The target is a CarD family transcriptional regulator from Eubacteriales, possibly a single domain of it.

Target sequence: MFQAGDVIVCGTHGVCRVECVGPLDGGGISRSGVEKGRIYYTLVPVYEKESVVFTPVDNQKIVIRPVLSREKALDLIDGMPTAEMLTITDEKRRETEYREALYACQAEALVKVLKTIYARRRTRLARGKKATDADSRYMKLAEDCLYGELAVSLGLERDQVRGFIRDRIGTAE

Starting nanobody, numbered sequentially along the chain: EVQLVESGGGVVQPGGSLRLSCVASRIIFSLTLVAWYRQTPGNQRDWLATILFPGLKFYADSVKGRFTVSRDNAKNTVYLQMNSLRPEDTALYYCRDLLDGYWGQGTLVTVSS

In silico complex, binder last:
Amino acid sequence: MFQAGDVIVCGTHGVCRVECVGPLDGGGISRSGVEKGRIYYTLVPVYEKESVVFTPVDNQKIVIRPVLSREKALDLIDGMPTAEMLTITDEKRRETEYREALYACQAEALVKVLKTIYARRRTRLARGKKATDADSRYMKLAEDCLYGELAVSLGLERDQVRGFIRDRIGTAE
Amino acid sequence: EVQLVESGGGVVQPGGSLRLSCVASRIIFSLTLVAWYRQTPGNQRDWLATILFPGLKFYADSVKGRFTVSRDNAKNTVYLQMNSLRPEDTALYYCRDLLDGYWGQGTLVTVSS
Repeated sequence: MFQAGDVIVCGTHGVCRVECVGPLDGGGISRSGVEKGRIYYTLVPVYEKESVVFTPVDNQKIVIRPVLSREKALDLIDGMPTAEMLTITDEKRRETEYREALYACQAEALVKVLKTIYARRRTRLARGKKATDADSRYMKLAEDCLYGELAVSLGLERDQVRGFIRDRIGTAE
Repeated sequence: EVQLVESGGGVVQPGGSLRLSCVASRIIFSLTLVAWYRQTPGNQRDWLATILFPGLKFYADSVKGRFTVSRDNAKNTVYLQMNSLRPEDTALYYCRDLLDGYWGQGTLVTVSS
């Protein structure tokens, strides 16, 4: 169970700070749908200072996990050249496969999504085509989540993460 | 094993200032995500401040404007500057590495006349 001051990953909200843990105040400002006596995290995404997320501590529908340690972040990066891509056998399911991997909110799944999209982008550009809108949206979401977390784990600015990866393994993609 | 070591605690009069330091016991251990807490007897540890590289800082309302967290990258040291100290700030102060969960042993701050 996380405590106030912790920095965690919360689903597609990415890296969040735990502002407090406890029942939501039912005194004068109770929101509809809040269960009395249930314990909630109050989370603030670290890169979106005006957002607040409330979620029960026992929510089974959203991934809440620690940020990767520096060592695990470096291991993930070192494994990127050999990481597998998503297996997409039905083009009608492509977006669903991207979404499922994003909602798993595991760093390895995000790497799979990004490798898949980067490879598809390269192939399309070689054939004179633009990236699809869907690929662009999911690339941005996955990059925001993964590079945001890696920036925290490695002690970097978000815009430095791509360069760090390139310097360490020889490619940013 | 990595241990965090706090220092800079002591006795100070109300209105005074202290600067706490947090270092890791091993030189190669980088302090990139650090939080400060305090604890009074019989109570849970209260979160005070967090510093996230490259300098994002977050504060509990109780210390906002009086306390400042900072990091000296060259010294691999995190600081908590405490100004306008009050008797209710008397506590044992801890730093914590949030990436691996290491705690320090604490440094005592006493604010009294």

All structures and outcomes here are computed predictions, and none has been confirmed by experiment.

The first mutant carries T32L in CDR1. The starting nanobody has no reliable pose on the target, so T32 has no known partners. When T32L is introduced, predicted binding declines. The mutant cannot be placed with confidence either, leaving no contacts to explain the drop. The starting design remains the reference, the best design so far and the one on which the next mutant is built.

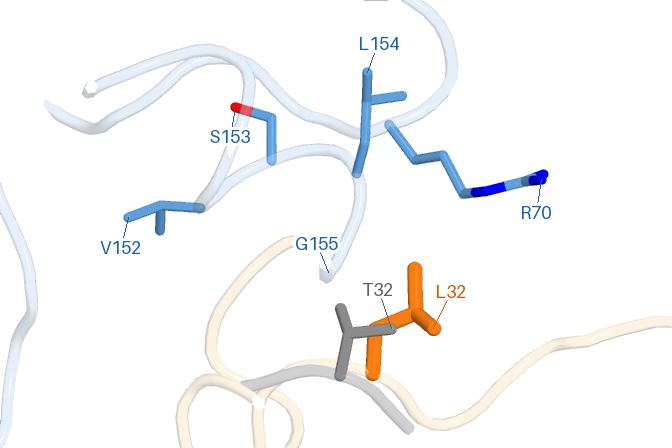
T32L near target R70 and V152 to G155, with the old side chain in gray, the new one in orange and target residues in blue. Throughout, dashed lines are the polar contacts of just the one model drawn; the description keeps to bonds found in a majority of the models.

F53W/L99M enlarges an aromatic ring in CDR2 and puts a more flexible side chain in CDR3. Neither original residue has contacts that can be assigned. Our model suggests that the pair hinders recognition of the target. The pose is still uncertain, and the effects of the two edits cannot be separated. Neither is kept.

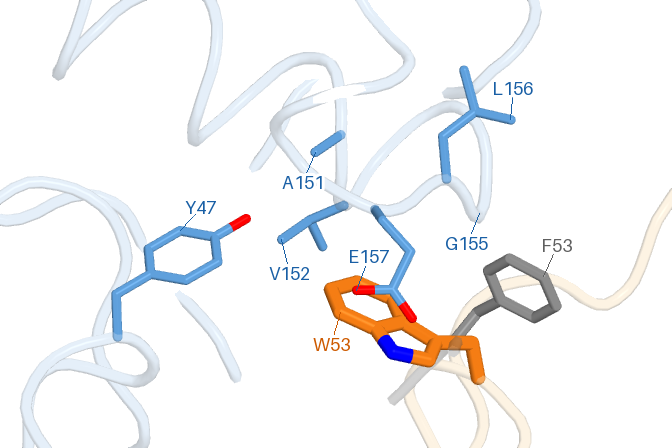
F53W with target Y47, A151, V152 and G155 to E157.

L33A trims a CDR1 leucine, whose partners are also unknown, to a methyl group. With this edit, predicted binding gets better. The nanobody now settles into a defined pose, although A33 itself makes no consistent contact with the target. Removing bulk may let the surrounding residues seat properly. This mutant becomes the reference.

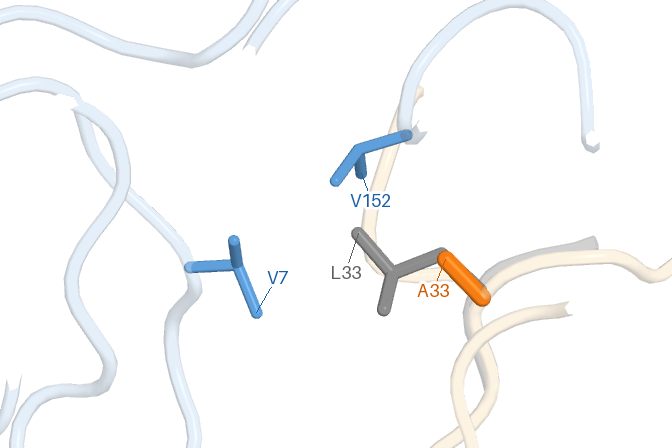
L33A with target V7 and V152.

P54I replaces a CDR2 proline that rests against E157 in a target loop. For P54I, the model expects binding to fall sharply. The mutant has no dependable pose. Isoleucine may be too large for the site in this background, or the loop may miss the backbone restraint of proline. The reference keeps P54.

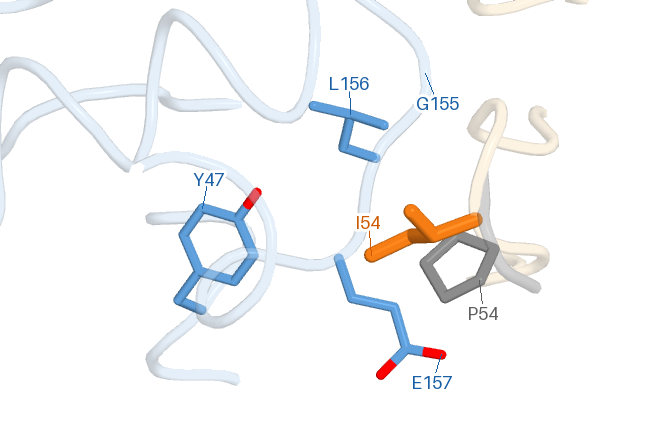
P54I overlaid on the reference pose, with target Y47 and G155 to E157.

L99G removes the CDR3 side chain that lies against target V67 and S153. The change is predicted to hurt binding badly, and the model can no longer place the nanobody reliably. Glycine offers no side chain to bury and makes the loop more flexible, so the likely cause is the loss of a hydrophobic anchor. L99 stays.

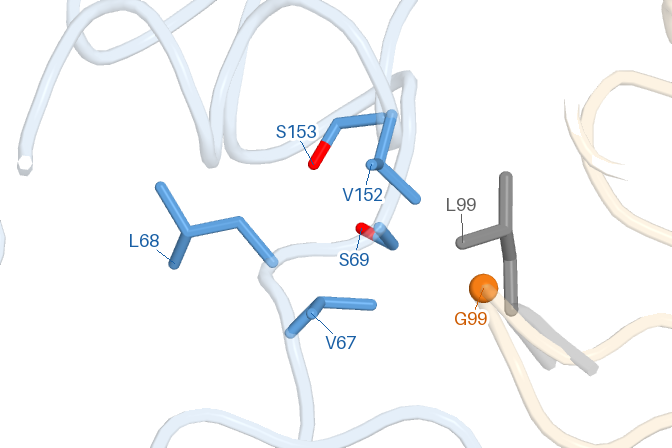
L99G with target V67 to S69, V152 and S153.

Next is F58W, at a CDR2 position where phenylalanine packs against target R17 and V46. In the model, it appears to enhance binding greatly. W58 keeps both partners, and binder L52 gains a contact with target V152. The larger indole ring probably covers the valine and the long arginine side chain more fully, and its electron-rich face suits a neighboring positive charge. The reference is now L33A/F58W.

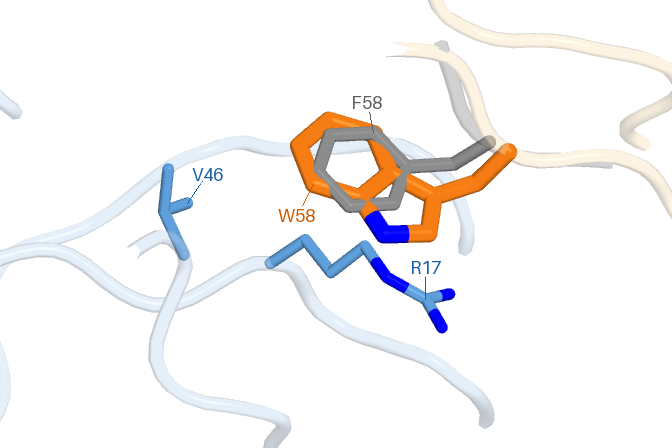
F58W with target R17 and V46.

F53K puts a positive charge in place of the CDR2 ring that lies on target G155 and L156. When it is introduced into the reference, predicted binding declines. K53 packs against target E157 and forms a salt bridge with it, while binder P54 loses its own contact with that residue. Binder Y37 picks up target Q3. A salt bridge that is probably exposed to water seems a poor trade for aromatic packing on the loop, and the edit is dropped.

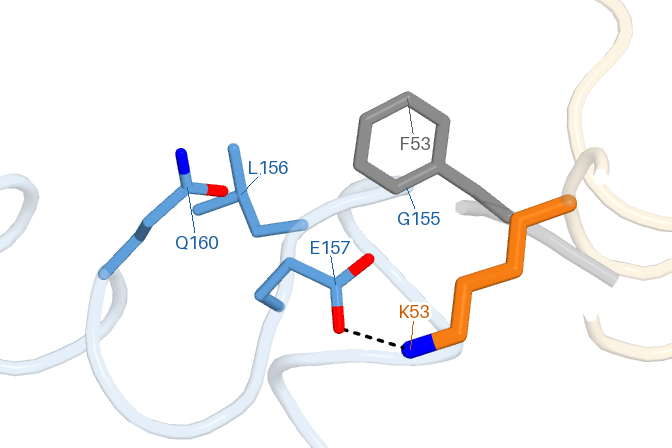
F53K with target G155 to E157 and Q160.

A33L restores the original leucine where the binder's alanine makes no lasting contact. Our model suggests that this strongly hinders recognition of the target. L33 does reach target V7, but binder L52 loses target V7 and V46, and framework residue Y37 loses its hydrogen bond to the backbone of target A4. The leucine seems to act as a wedge, gaining one contact while displacing its neighbors. That fits the earlier benefit of shortening it, and A33 is retained.

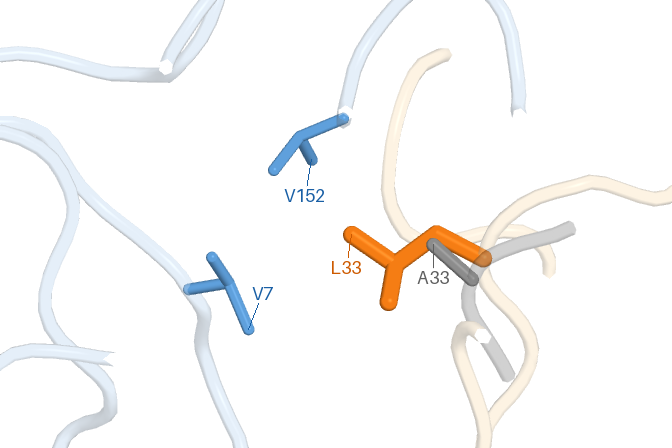
A33L with target V7 and V152.

T32L is now tried on L33A/F58W, where T32 touches target G155. This time, predicted binding stays about where it was. L32 trades G155 for the helical target residues R70 and L154, while binder Y37 gains target Q3 and binder L98 gains target V7. The added contacts bring no clear net benefit, so the reference is unchanged. The result differs from that in the starting design, showing that an edit's effect can depend on its background.

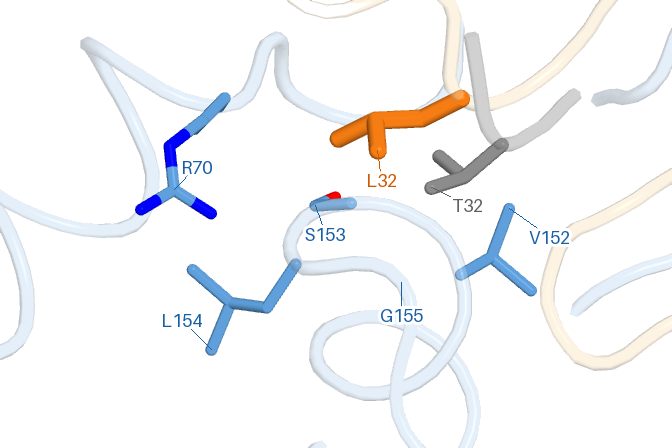
T32L with target R70 and V152 to G155.

W58D swaps the binder's indole, which covers target R17 and V46, for a short acidic side chain. The model expects binding to fall steeply. D58 contacts R17 and forms a salt bridge with it, but no longer reaches V46. Nearby contacts rearrange: binder W47 moves from target A4 to R17, binder L56 picks up V46, and binder F53 takes over target E157 from P54. Pairing with the arginine's charge apparently cannot replace a broad ring surface. W58 stays.

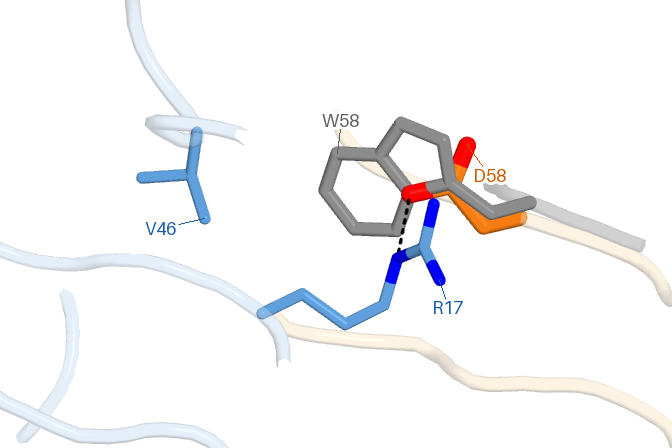
W58D with target R17 and V46.

P54Y/W58Q alters two CDR2 residues, the proline against target E157 and the tryptophan against target R17 and V46. The combination is predicted to hurt binding severely, and no trustworthy pose remains. Losing the ring at 58 is a plausible cause, given the aspartate result, but a bulky tyrosine at 54 could also contribute. This mutant cannot tell them apart, and both edits are discarded.

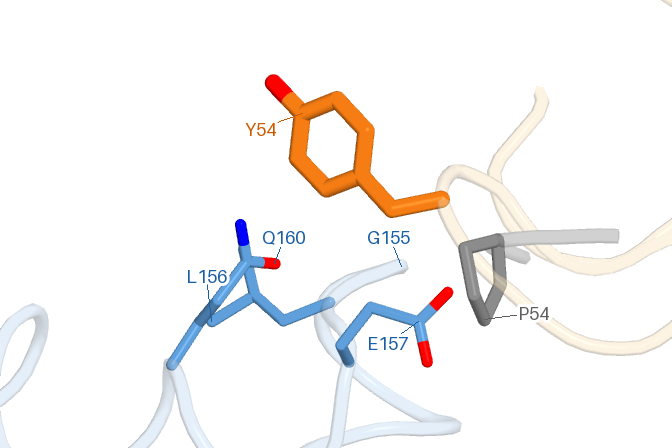
P54Y with target G155 to E157 and Q160.

A35T adds a branched, polar side chain at the end of CDR1, where alanine only grazes target G5. In the model, it appears to impair binding. T35 still just brushes G5. Binder W58 gains G5 and binder L98 gains target V7, but binder L52 and W58 both lose target V46, and the hydrogen bond from binder Y37 to the target A4 backbone disappears. The extra bulk probably nudges the nanobody out of register, so A35 is kept.

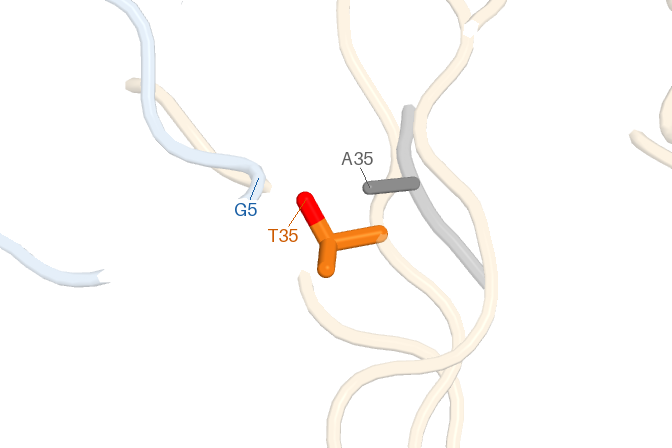
A35T with target G5.

T32L/P54V changes the CDR1 threonine on target G155 and the CDR2 proline on target E157. When both edits enter the reference, predicted binding improves. L32 lies against target R70, and V54 touches target L156 as well as E157. Binder Y37 gains target Q3, while binder L52 gives up target V7 and V46 and binder F53 gives up L156.

T32L alone was about neutral on this same reference, which points to V54, either by itself or in cooperation with L32. Valine may be compact enough to fit this loop where isoleucine did not, though isoleucine was tried in an earlier background. The reference becomes T32L/L33A/P54V/F58W.

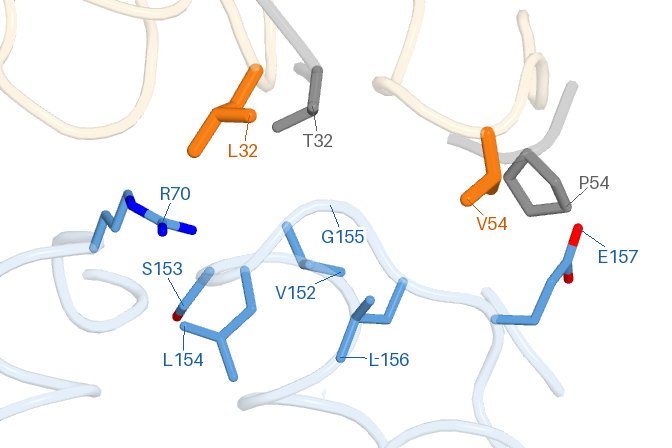
T32L/P54V with target R70 and V152 to E157.

L98G removes a CDR3 side chain that makes only glancing contact with the target strand at G5, D6 and V7. With this edit, predicted binding gets worse. G98 forms a backbone-to-backbone hydrogen bond with V7, and binder L99 gains target V7 and V152. However, three pairings are lost: binder L32 with target R70, binder Y37 with target Q3, and binder L52 with target V152. CDR3 seems to move closer at the expense of the rest of the interface, so L98 may help set the pose despite touching little. It is retained.

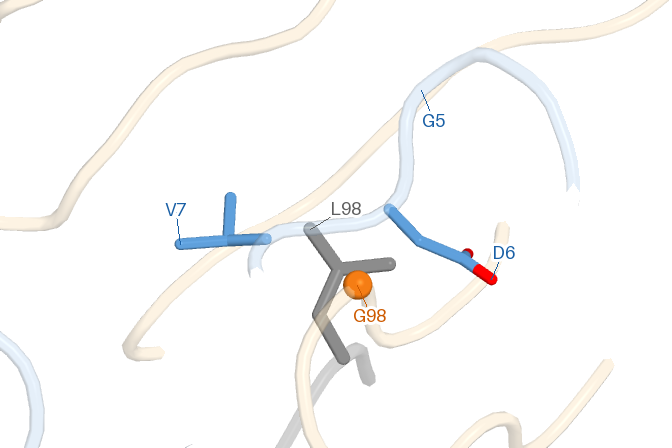
L98G with target G5, D6 and V7.

L52G strips the CDR2 side chain that meets V152 on a target helix. The model expects a large fall in binding and finds no convincing pose. Leucine against valine is a good hydrophobic match, and glycine probably leaves a gap there while also loosening CDR2. The reference keeps L52.

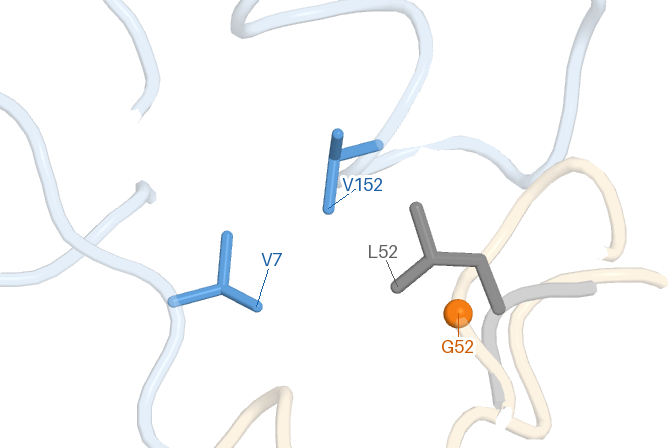
L52G overlaid on the reference pose, with target V7 and V152.

W58F returns the binder residue on target R17 and V46 to the original phenylalanine. The change is predicted to hurt binding greatly, and the pose becomes unreliable. Phenylalanine did support a pose in the L33A mutant, but both direct comparisons favor tryptophan by a wide margin. An aromatic ring alone seems insufficient, with the size of the indole or its interaction with arginine likely making the difference. W58 is kept.

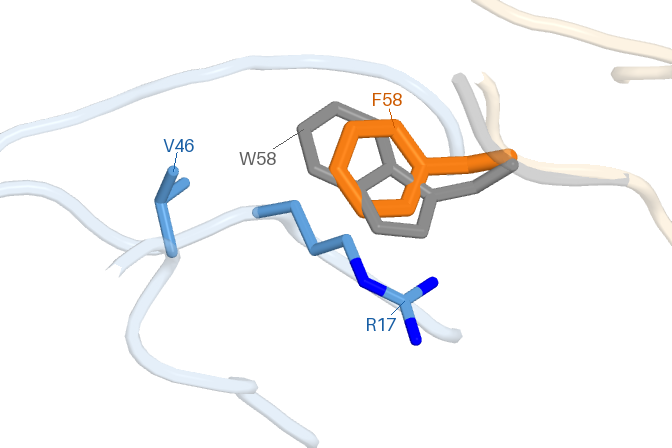
W58F overlaid on the reference pose, with target R17 and V46.

L99K places a charged side chain where the binder's leucine contacts target V67 and S153. In the model, it appears to impair binding severely, leaving no well-defined pose. Lysine is long, but it lacks leucine's branched nonpolar end and its charge is costly to bury. Together with the glycine result, this suggests that the site needs hydrophobic bulk. The edit is not carried forward.

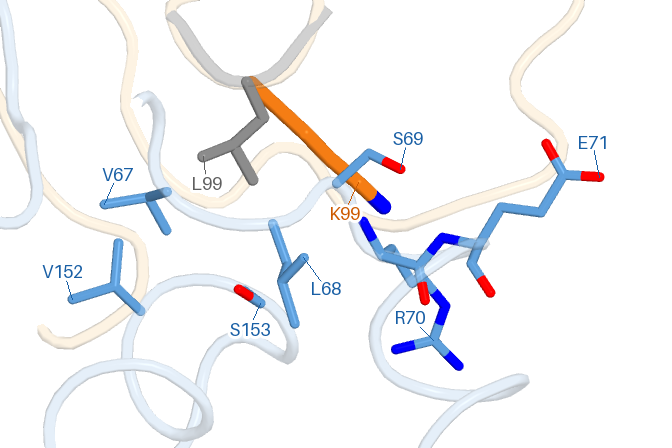
L99K overlaid on the reference pose, with target V67 to E71, V152 and S153.

W58E offers an acid one carbon longer than aspartate in place of the binder's ring on target R17 and V46. When it is introduced into the reference, predicted binding declines steeply. The nanobody cannot be positioned with confidence, so there is no evidence of a salt bridge to R17. As with the other replacements for tryptophan, lost coverage of this patch is the likely cause. The reference stands.

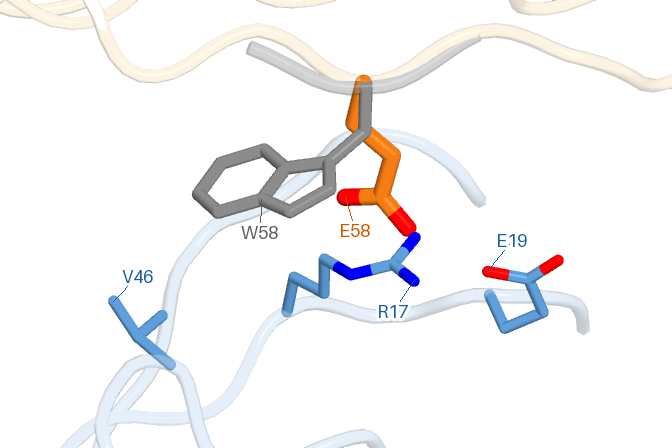
W58E overlaid on the reference pose, with target R17, E19 and V46.

The best design overall is T32L/L33A/P54V/F58W. It is predicted to bind far better than the starting nanobody, and its interface is modeled with confidence.

Final sequence: EVQLVESGGGVVQPGGSLRLSCVASRIIFSLLAVAWYRQTPGNQRDWLATILFVGLKWYADSVKGRFTVSRDNAKNTVYLQMNSLRPEDTALYYCRDLLDGYWGQGTLVTVSS

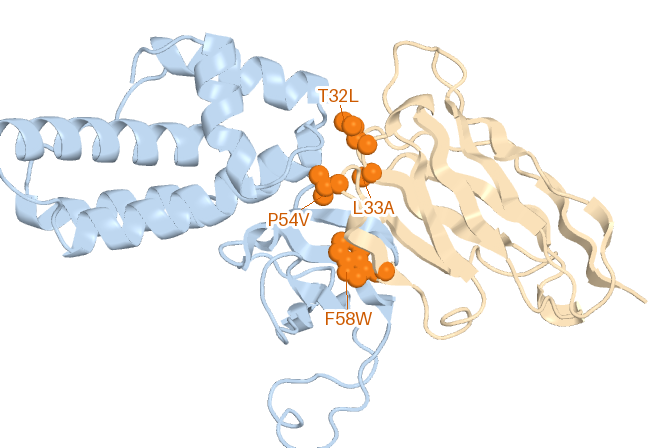
The final complex, with the target in pale blue, the binder in pale orange and side chains that differ from the start as orange spheres.

The predictions favor a binder that meets this target with well-fitted aromatic and hydrophobic side chains. The clearest preferences are tryptophan at binder position 58 over target R17 and V46, leucine at 52 against target V152, and leucine at 99 against target V67 and S153. Along the target loop from G155 to E157, they favor phenylalanine at 53 and a compact valine at 54, the latter tested only alongside leucine at 32, which rests on target R70.

The target's N-terminal segment supplies the polar contacts in the final model. Binder Y37 packs against Q3 and hydrogen bonds to the A4 backbone, binder T50 hydrogen bonds to the G5 backbone, and binder R96 forms a salt bridge with D6. Binder W47 covers A4 and G5. These four binder positions were not varied, so their importance is inferred from the structure alone.

The predictions favor keeping binder positions 33 and 35 as small as alanine, since added bulk at either disturbs neighboring contacts. They argue against glycine at 52, 98 or 99, against lysine at 99, and against trading the rings at 53 and 58 for charges aimed at target E157 or R17. Even where those salt bridges form, predicted binding is weaker than with the packing they replace.